The target was a bacterial CSD domain-containing protein.

Target sequence: MASGTIKTKTEKGFGFITVPGSADVFFHNSACNGQYDNMNVGDTVTFDIVKGDKGPKAENVVAG

Starting antibody Fv, numbered sequentially along each chain: VH: QVQLVQSGAEVKKPGSSVKVSCKASGGSLDNSIIGWVRQAPGQGLEWVGSVMPEAGLTNYARKFQGRVTITADKSSNIAYMELTSLRFEDTAVYYCARRPFILNLDAGELYFGPIDVWGQGTTVTVSS VL: QSALTQPPSASGSPGQSVTISCTGTYNDVELLDLLSWYQQHAGKVPKLMIFEVSKRPSGVPDRFSGSKSGNTASLTVSGLQAEDEADYYCSSPLDFYSNLVFGGGTKLTVL

All structures and outcomes here were computed rather than measured, with each swap's effect inferred from the predicted interface.

## Heavy-chain Y111H

The first candidate changed heavy-chain Y111, a CDR-H3 residue that lay against target K54. Predicted affinity increased, and the histidine was carried forward. H111 touched the same lysine, so the contacts did not explain the gain. The smaller polar ring may simply have fitted the space better.

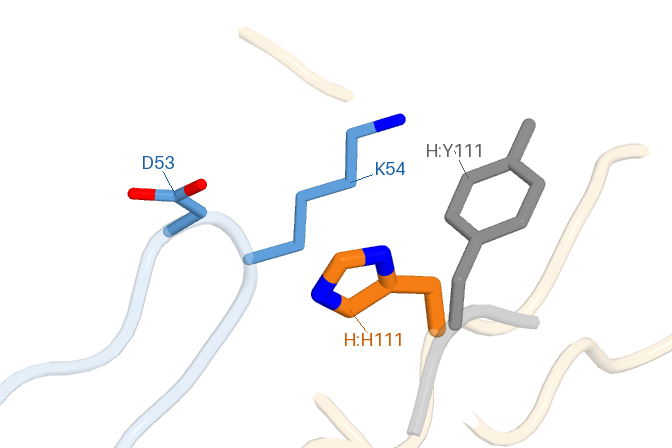
Heavy-chain Y111H beside target D53 and K54, with the old side chain in gray, the new one in orange and target residues in blue. Dashes in these pictures mark polar contacts in a single prediction; some don't hold up in repeat predictions, and the text doesn't count them.

## Heavy-chain G108L

Heavy-chain G108, also in CDR-H3, only grazed target F26, H28 and K57. Replacing it with leucine decreased predicted affinity relative to the best design so far, so the glycine stayed.

The leucine reached target H28, but heavy-chain L103 lost target F14 and light-chain F96 lost target P56. Glycine takes little room and permits backbone angles that other residues resist. Replacing it probably disturbed the way the loop sat on the target.

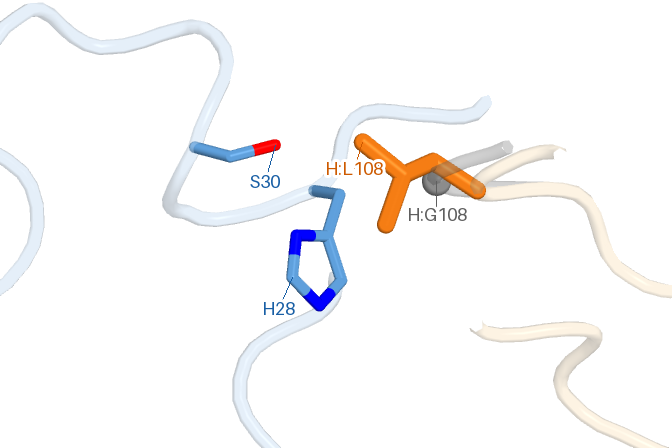
Heavy-chain G108L with target H28 and S30.

## Light-chain Y97W

In CDR-L3, light-chain Y97 rested on target F16, F26, G55 and P56 and hydrogen-bonded to the P56 backbone. With tryptophan there, predicted affinity decreased and the swap was dropped.

W97 kept both phenylalanines but left target G55 and P56, bonding instead to the backbone of target D24. Tyrosine seemed to have the right geometry to lie on the aromatic patch while its hydroxyl reached the P56 backbone.

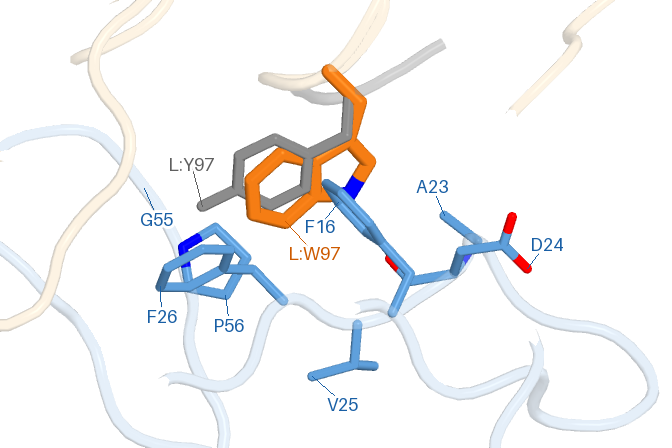
Light-chain Y97W among target F16, D24, F26, G55 and P56.

## Heavy-chain E109L

Heavy-chain E109 in CDR-H3 formed a salt bridge with target K57, lay against G52 and K57, and hydrogen-bonded to the backbone of D53, despite being near that residue's negative charge. The leucine candidate showed a decrease in predicted affinity and was set aside.

L109 retained only nonpolar contact with target K57, while heavy-chain L105 replaced L103 against target H28. The salt bridge and hydrogen bond had probably been worth more than any relief from the nearby like charge.

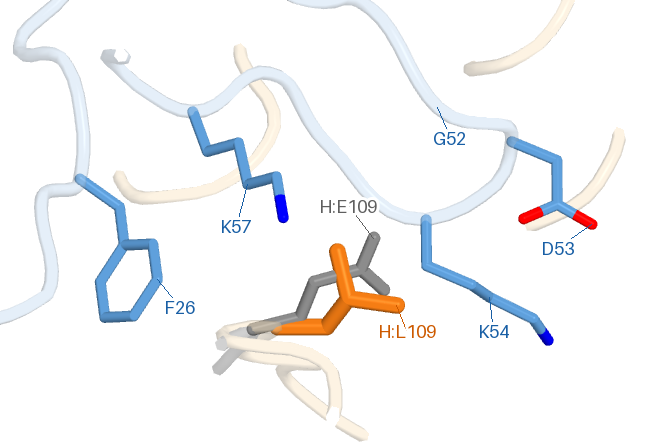
Heavy-chain E109L with target G52, D53, K54 and K57.

## Light-chain L34W

Light-chain L34 in CDR-L1 touched target K54. Predicted affinity decreased when it became tryptophan, and leucine was retained.

W34 still met the lysine, but light-chain Y97 lost its packing against target P56 and picked up target D24. This suggested that an aromatic ring here shifted neighbouring contacts without adding a useful one of its own.

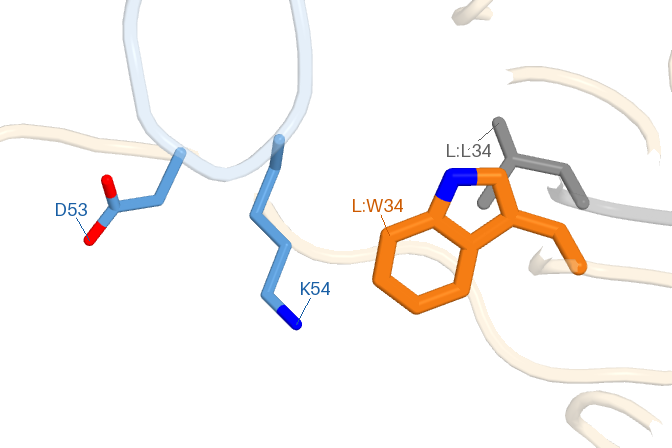
Light-chain L34W near target D53 and K54.

## Heavy-chain F112R

This candidate put arginine in place of heavy-chain F112, a CDR-H3 residue that just brushed target F16. It decreased predicted affinity and went no further.

R112 made no lasting contact with the target. Losing so faint a contact hardly explained the result. The phenylalanine may have supported the loop from within, in a setting poorly suited to a charge.

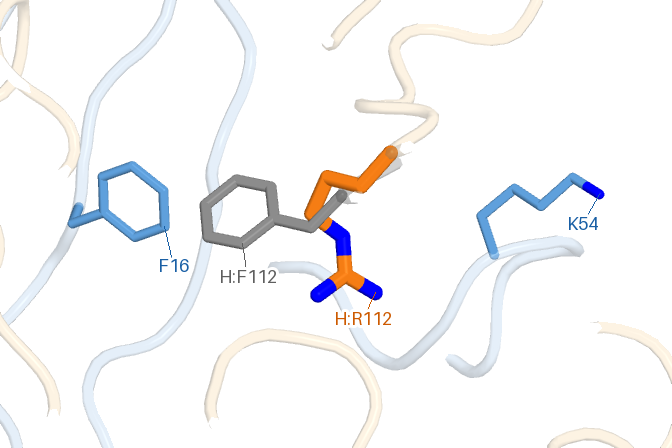
Heavy-chain F112R with target F16 and K54.

## Light-chain F96R

Light-chain F96 in CDR-L3 covered target K54, G55 and P56. Swapping it for arginine gave a decrease in predicted affinity, leaving the best design so far unchanged.

R96 held on to target K54 and G55, but lost P56 and brought a positive charge close to K51. Both changes likely hurt, since aromatic rings stack well on proline and this stretch of the target was already rich in lysine.

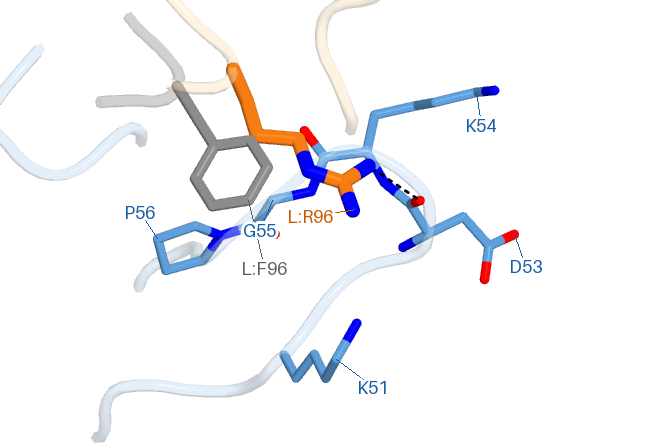
Light-chain F96R beside target K51, K54, G55 and P56.

## Light-chain F96I

The next candidate replaced the same ring, which spanned target K54 through P56, with isoleucine. Predicted affinity decreased, so phenylalanine remained.

I96 touched target K54 and G55 but not P56. Because isoleucine is uncharged, repulsion could not be the whole problem at this position. The loss shared with arginine pointed to the value of a flat ring that reached the proline.

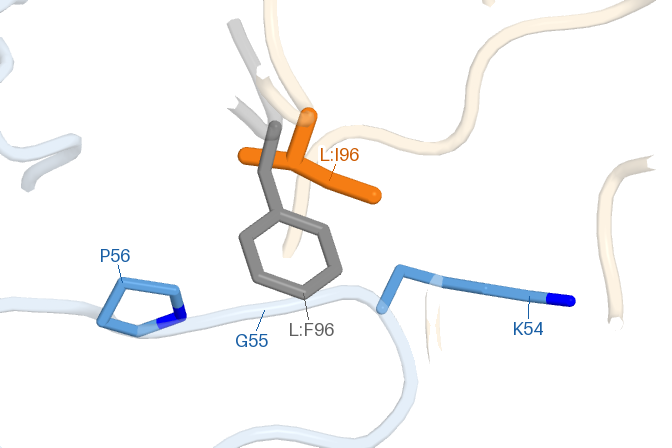
Light-chain F96I with target K54, G55 and P56.

## Light-chain F96Y

Here a hydroxyl was added to the light-chain F96 ring that lay along target K54, G55 and P56. Predicted affinity increased, making this the best design so far, with heavy-chain H111 and light-chain Y96 together.

The tyrosine preserved all of those contacts, consistent with a preference for an aromatic ring. No new hydrogen bond to the target appeared, so its advantage over phenylalanine was unexplained. A polar tip may have better suited the charged surroundings.

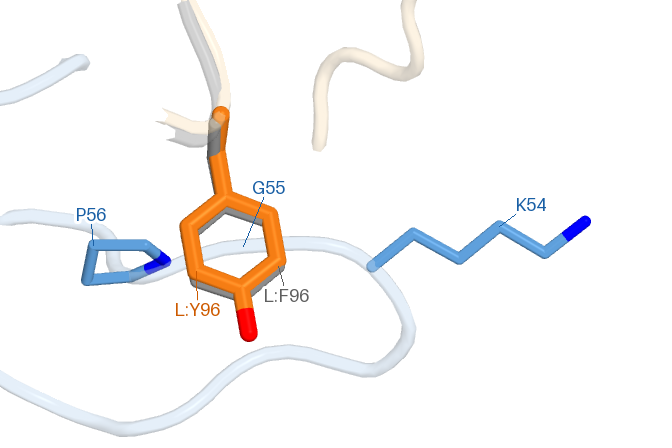
Light-chain F96Y with target K54, G55 and P56.

## Light-chain L34F

In the updated design, light-chain L34 had no persistent contact with the target. Changing it to phenylalanine caused a large decrease in predicted affinity, and the swap was discarded.

F34 reached target K54, but light-chain E52 lost its salt bridge to that lysine and light-chain K55 no longer lay near it. Light-chain Y97 left target F26 and gained packing and a backbone hydrogen bond at target D24, while heavy-chain E109 gained contact with target D53. As with tryptophan, a ring at position 34 appeared to pull Y97 out of its preferred seat. Size alone did not explain the severity, since phenylalanine is the smaller ring.

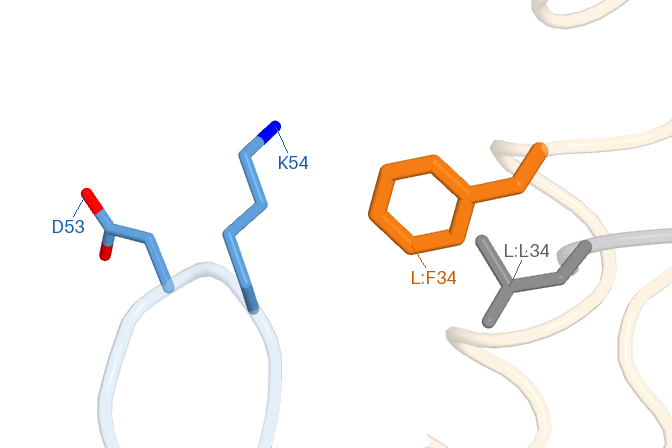
Light-chain L34F near target D53 and K54.

## Heavy-chain L105D

Heavy-chain L105 in CDR-H3 made only glancing contact with target H28. Aspartate in its place increased predicted affinity and joined the two swaps already kept.

D105 hydrogen-bonded to the histidine, although heavy-chain L103 lost its own contact there. A polar partner for the imidazole ring was probably more useful than loose hydrophobic contact.

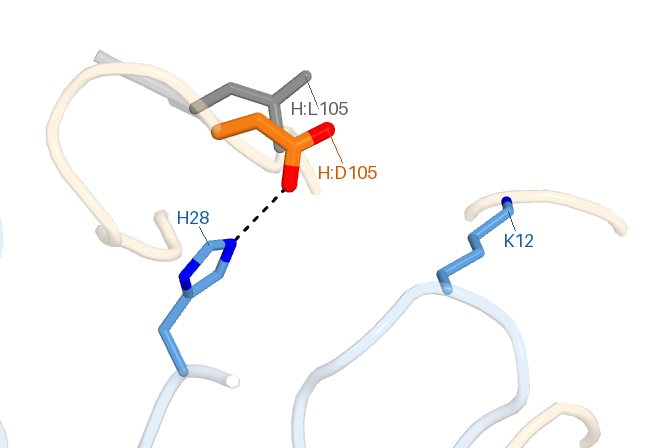
Heavy-chain L105D with target K12 and H28.

## Heavy-chain E109Y

Heavy-chain E109 still lay against target G52, D53 and K57, with its hydrogen bond to the D53 backbone and its salt bridge to K57. Predicted affinity decreased sharply with tyrosine, and the glutamate stayed.

Y109 gave up all of these and leaned on target K54 instead. Light-chain E52 lost its salt bridge to that lysine, light-chain K55 moved away from it, and light-chain D95 lost target A23. A new backbone hydrogen bond from heavy-chain G108 to target K57 did not compensate. Like leucine, tyrosine lacked the carboxylate this site seemed to need, and its bulk may have added further disruption around K54.

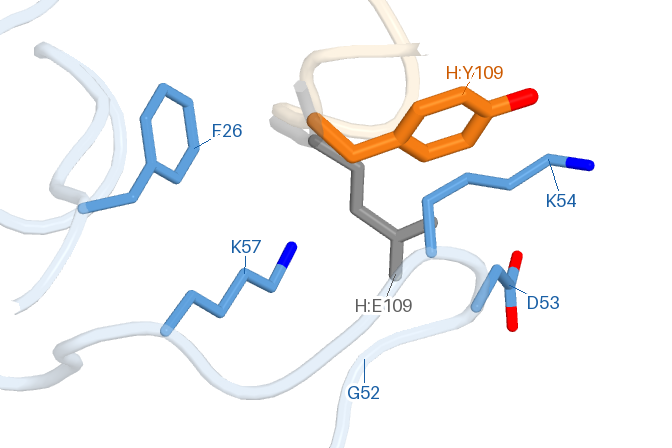
Heavy-chain E109Y with target G52, D53, K54 and K57.

## Heavy-chain E54D

In CDR-H2, heavy-chain E54 rested against target K12 and formed a salt bridge with it. Shortening it to aspartate left predicted affinity about the same, and the swap was not adopted.

D54 kept both interactions. Heavy-chain D30 also paired with target K12, though heavy-chain K74 brought a like charge near it. Elsewhere, heavy-chain D105 gained packing against target H28 and heavy-chain L57 lost target T8. The flexible lysine could apparently accommodate an acid of either length.

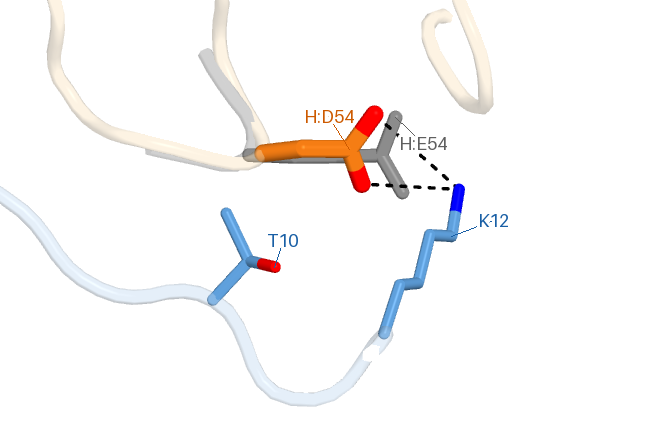
Heavy-chain E54D beside target T10 and K12.

## Light-chain D95N

Light-chain D95 in CDR-L3 touched target A23. Predicted affinity was essentially unchanged with asparagine, so the design kept aspartate.

N95 made the same contact, while light-chain Y97 lost its packing against target P56 at no evident net cost. The charge at position 95 seemed to matter little, as might be expected opposite an alanine.

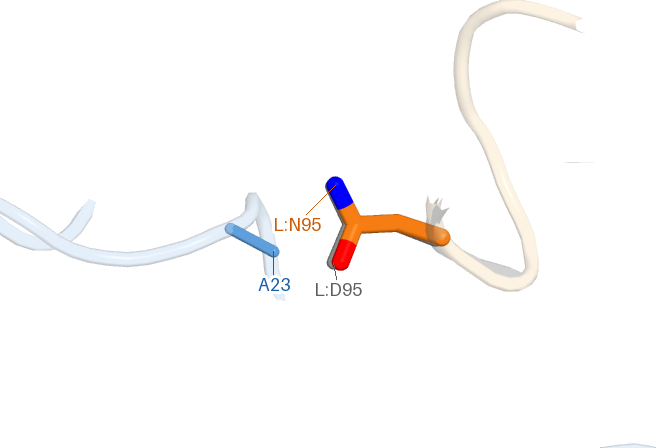
Light-chain D95N with target A23.

## Heavy-chain G108P

Heavy-chain G108 now skimmed target F26, H28, S30 and K57. A decrease in predicted affinity followed its replacement by proline, and glycine was kept.

P108 settled against target H28, and light-chain K55 moved away from the like charge of target K54. Neither change looked harmful. Since leucine had also reached H28 and fared worse, the likelier explanation was that this part of the loop needed glycine's small size or backbone freedom.

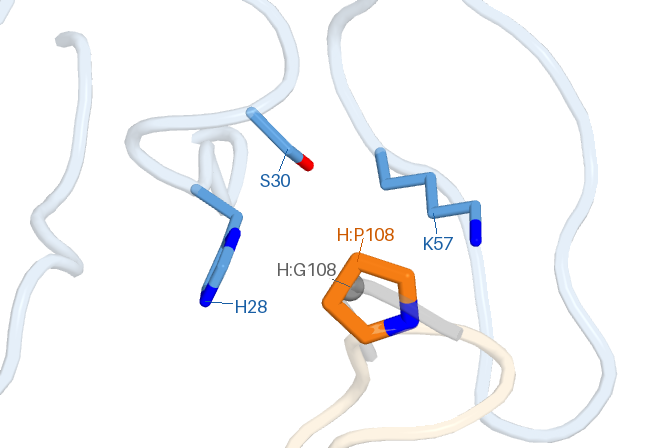
Heavy-chain G108P with target H28, S30 and K57.

## Heavy-chain D105Q

Heavy-chain D105, which hydrogen-bonded to target H28, was swapped for glutamine. Predicted affinity held about level, and aspartate remained in the design.

Q105 kept the bond to the histidine and added one to the backbone of target K12. Meanwhile heavy-chain L57 lost target T8, and light-chain E52 and K55 lost their respective attraction and repulsion with target K54. The similar showing of aspartate and glutamine suggested that hydrogen bonding to H28 mattered more than negative charge.

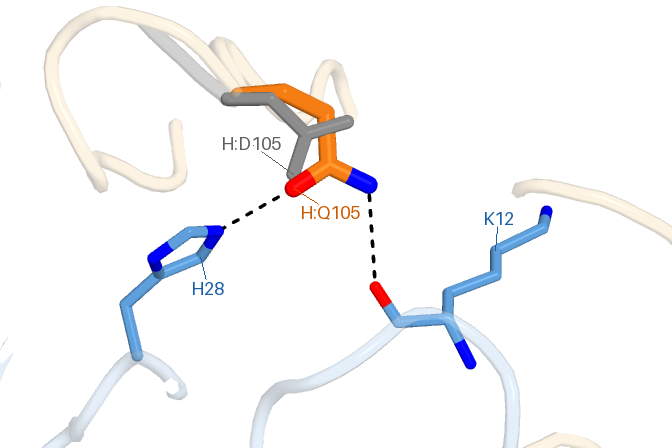
Heavy-chain D105Q with target K12 and H28.

## The resulting design

The best design overall carried heavy-chain Y111H+L105D and light-chain F96Y. Its predicted affinity was far higher than that of the starting design, and its interface was modelled with confidence.

Final sequence: VH: QVQLVQSGAEVKKPGSSVKVSCKASGGSLDNSIIGWVRQAPGQGLEWVGSVMPEAGLTNYARKFQGRVTITADKSSNIAYMELTSLRFEDTAVYYCARRPFILNDDAGELHFGPIDVWGQGTTVTVSS VL: QSALTQPPSASGSPGQSVTISCTGTYNDVELLDLLSWYQQHAGKVPKLMIFEVSKRPSGVPDRFSGSKSGNTASLTVSGLQAEDEADYYCSSPLDYYSNLVFGGGTKLTVL

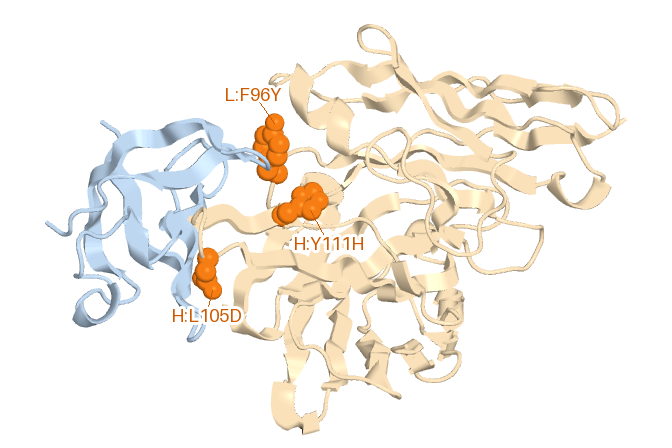
The whole final complex, with the target in pale blue, the binder in pale orange and the side chains changed from the start as orange spheres.

## What this target wants

The predictions favored a hydrophobic centre over target F14, F16 and F26, supplied by heavy-chain M52, L57, F101, L103, L110 and F112 together with light-chain Y97. Of these, only F112 and Y97 were varied, and both were better left alone. Along target K54 to P56, the preferred side chains were tyrosines at light-chain 96 and 97, with histidine at heavy-chain 111 beside K54.

Around that centre, the modelled interface matched the target's lysines with acids. Heavy-chain E109, facing target K57 and the D53 backbone, tolerated neither replacement, whereas heavy-chain 54 could be glutamate or aspartate opposite target K12. Light-chain E30 and E52 paired with target K51 and K54 but were not varied. Target H28 favored a hydrogen-bonding partner at heavy-chain 105, either aspartate or glutamine.

The predictions argued against replacing heavy-chain G108, placing aromatic rings at light-chain 34, removing the ring at light-chain 96, enlarging light-chain Y97 to tryptophan, or introducing arginine at light-chain 96 or heavy-chain 112. An added contact was no guarantee of higher predicted affinity, particularly when it came at the expense of established ones.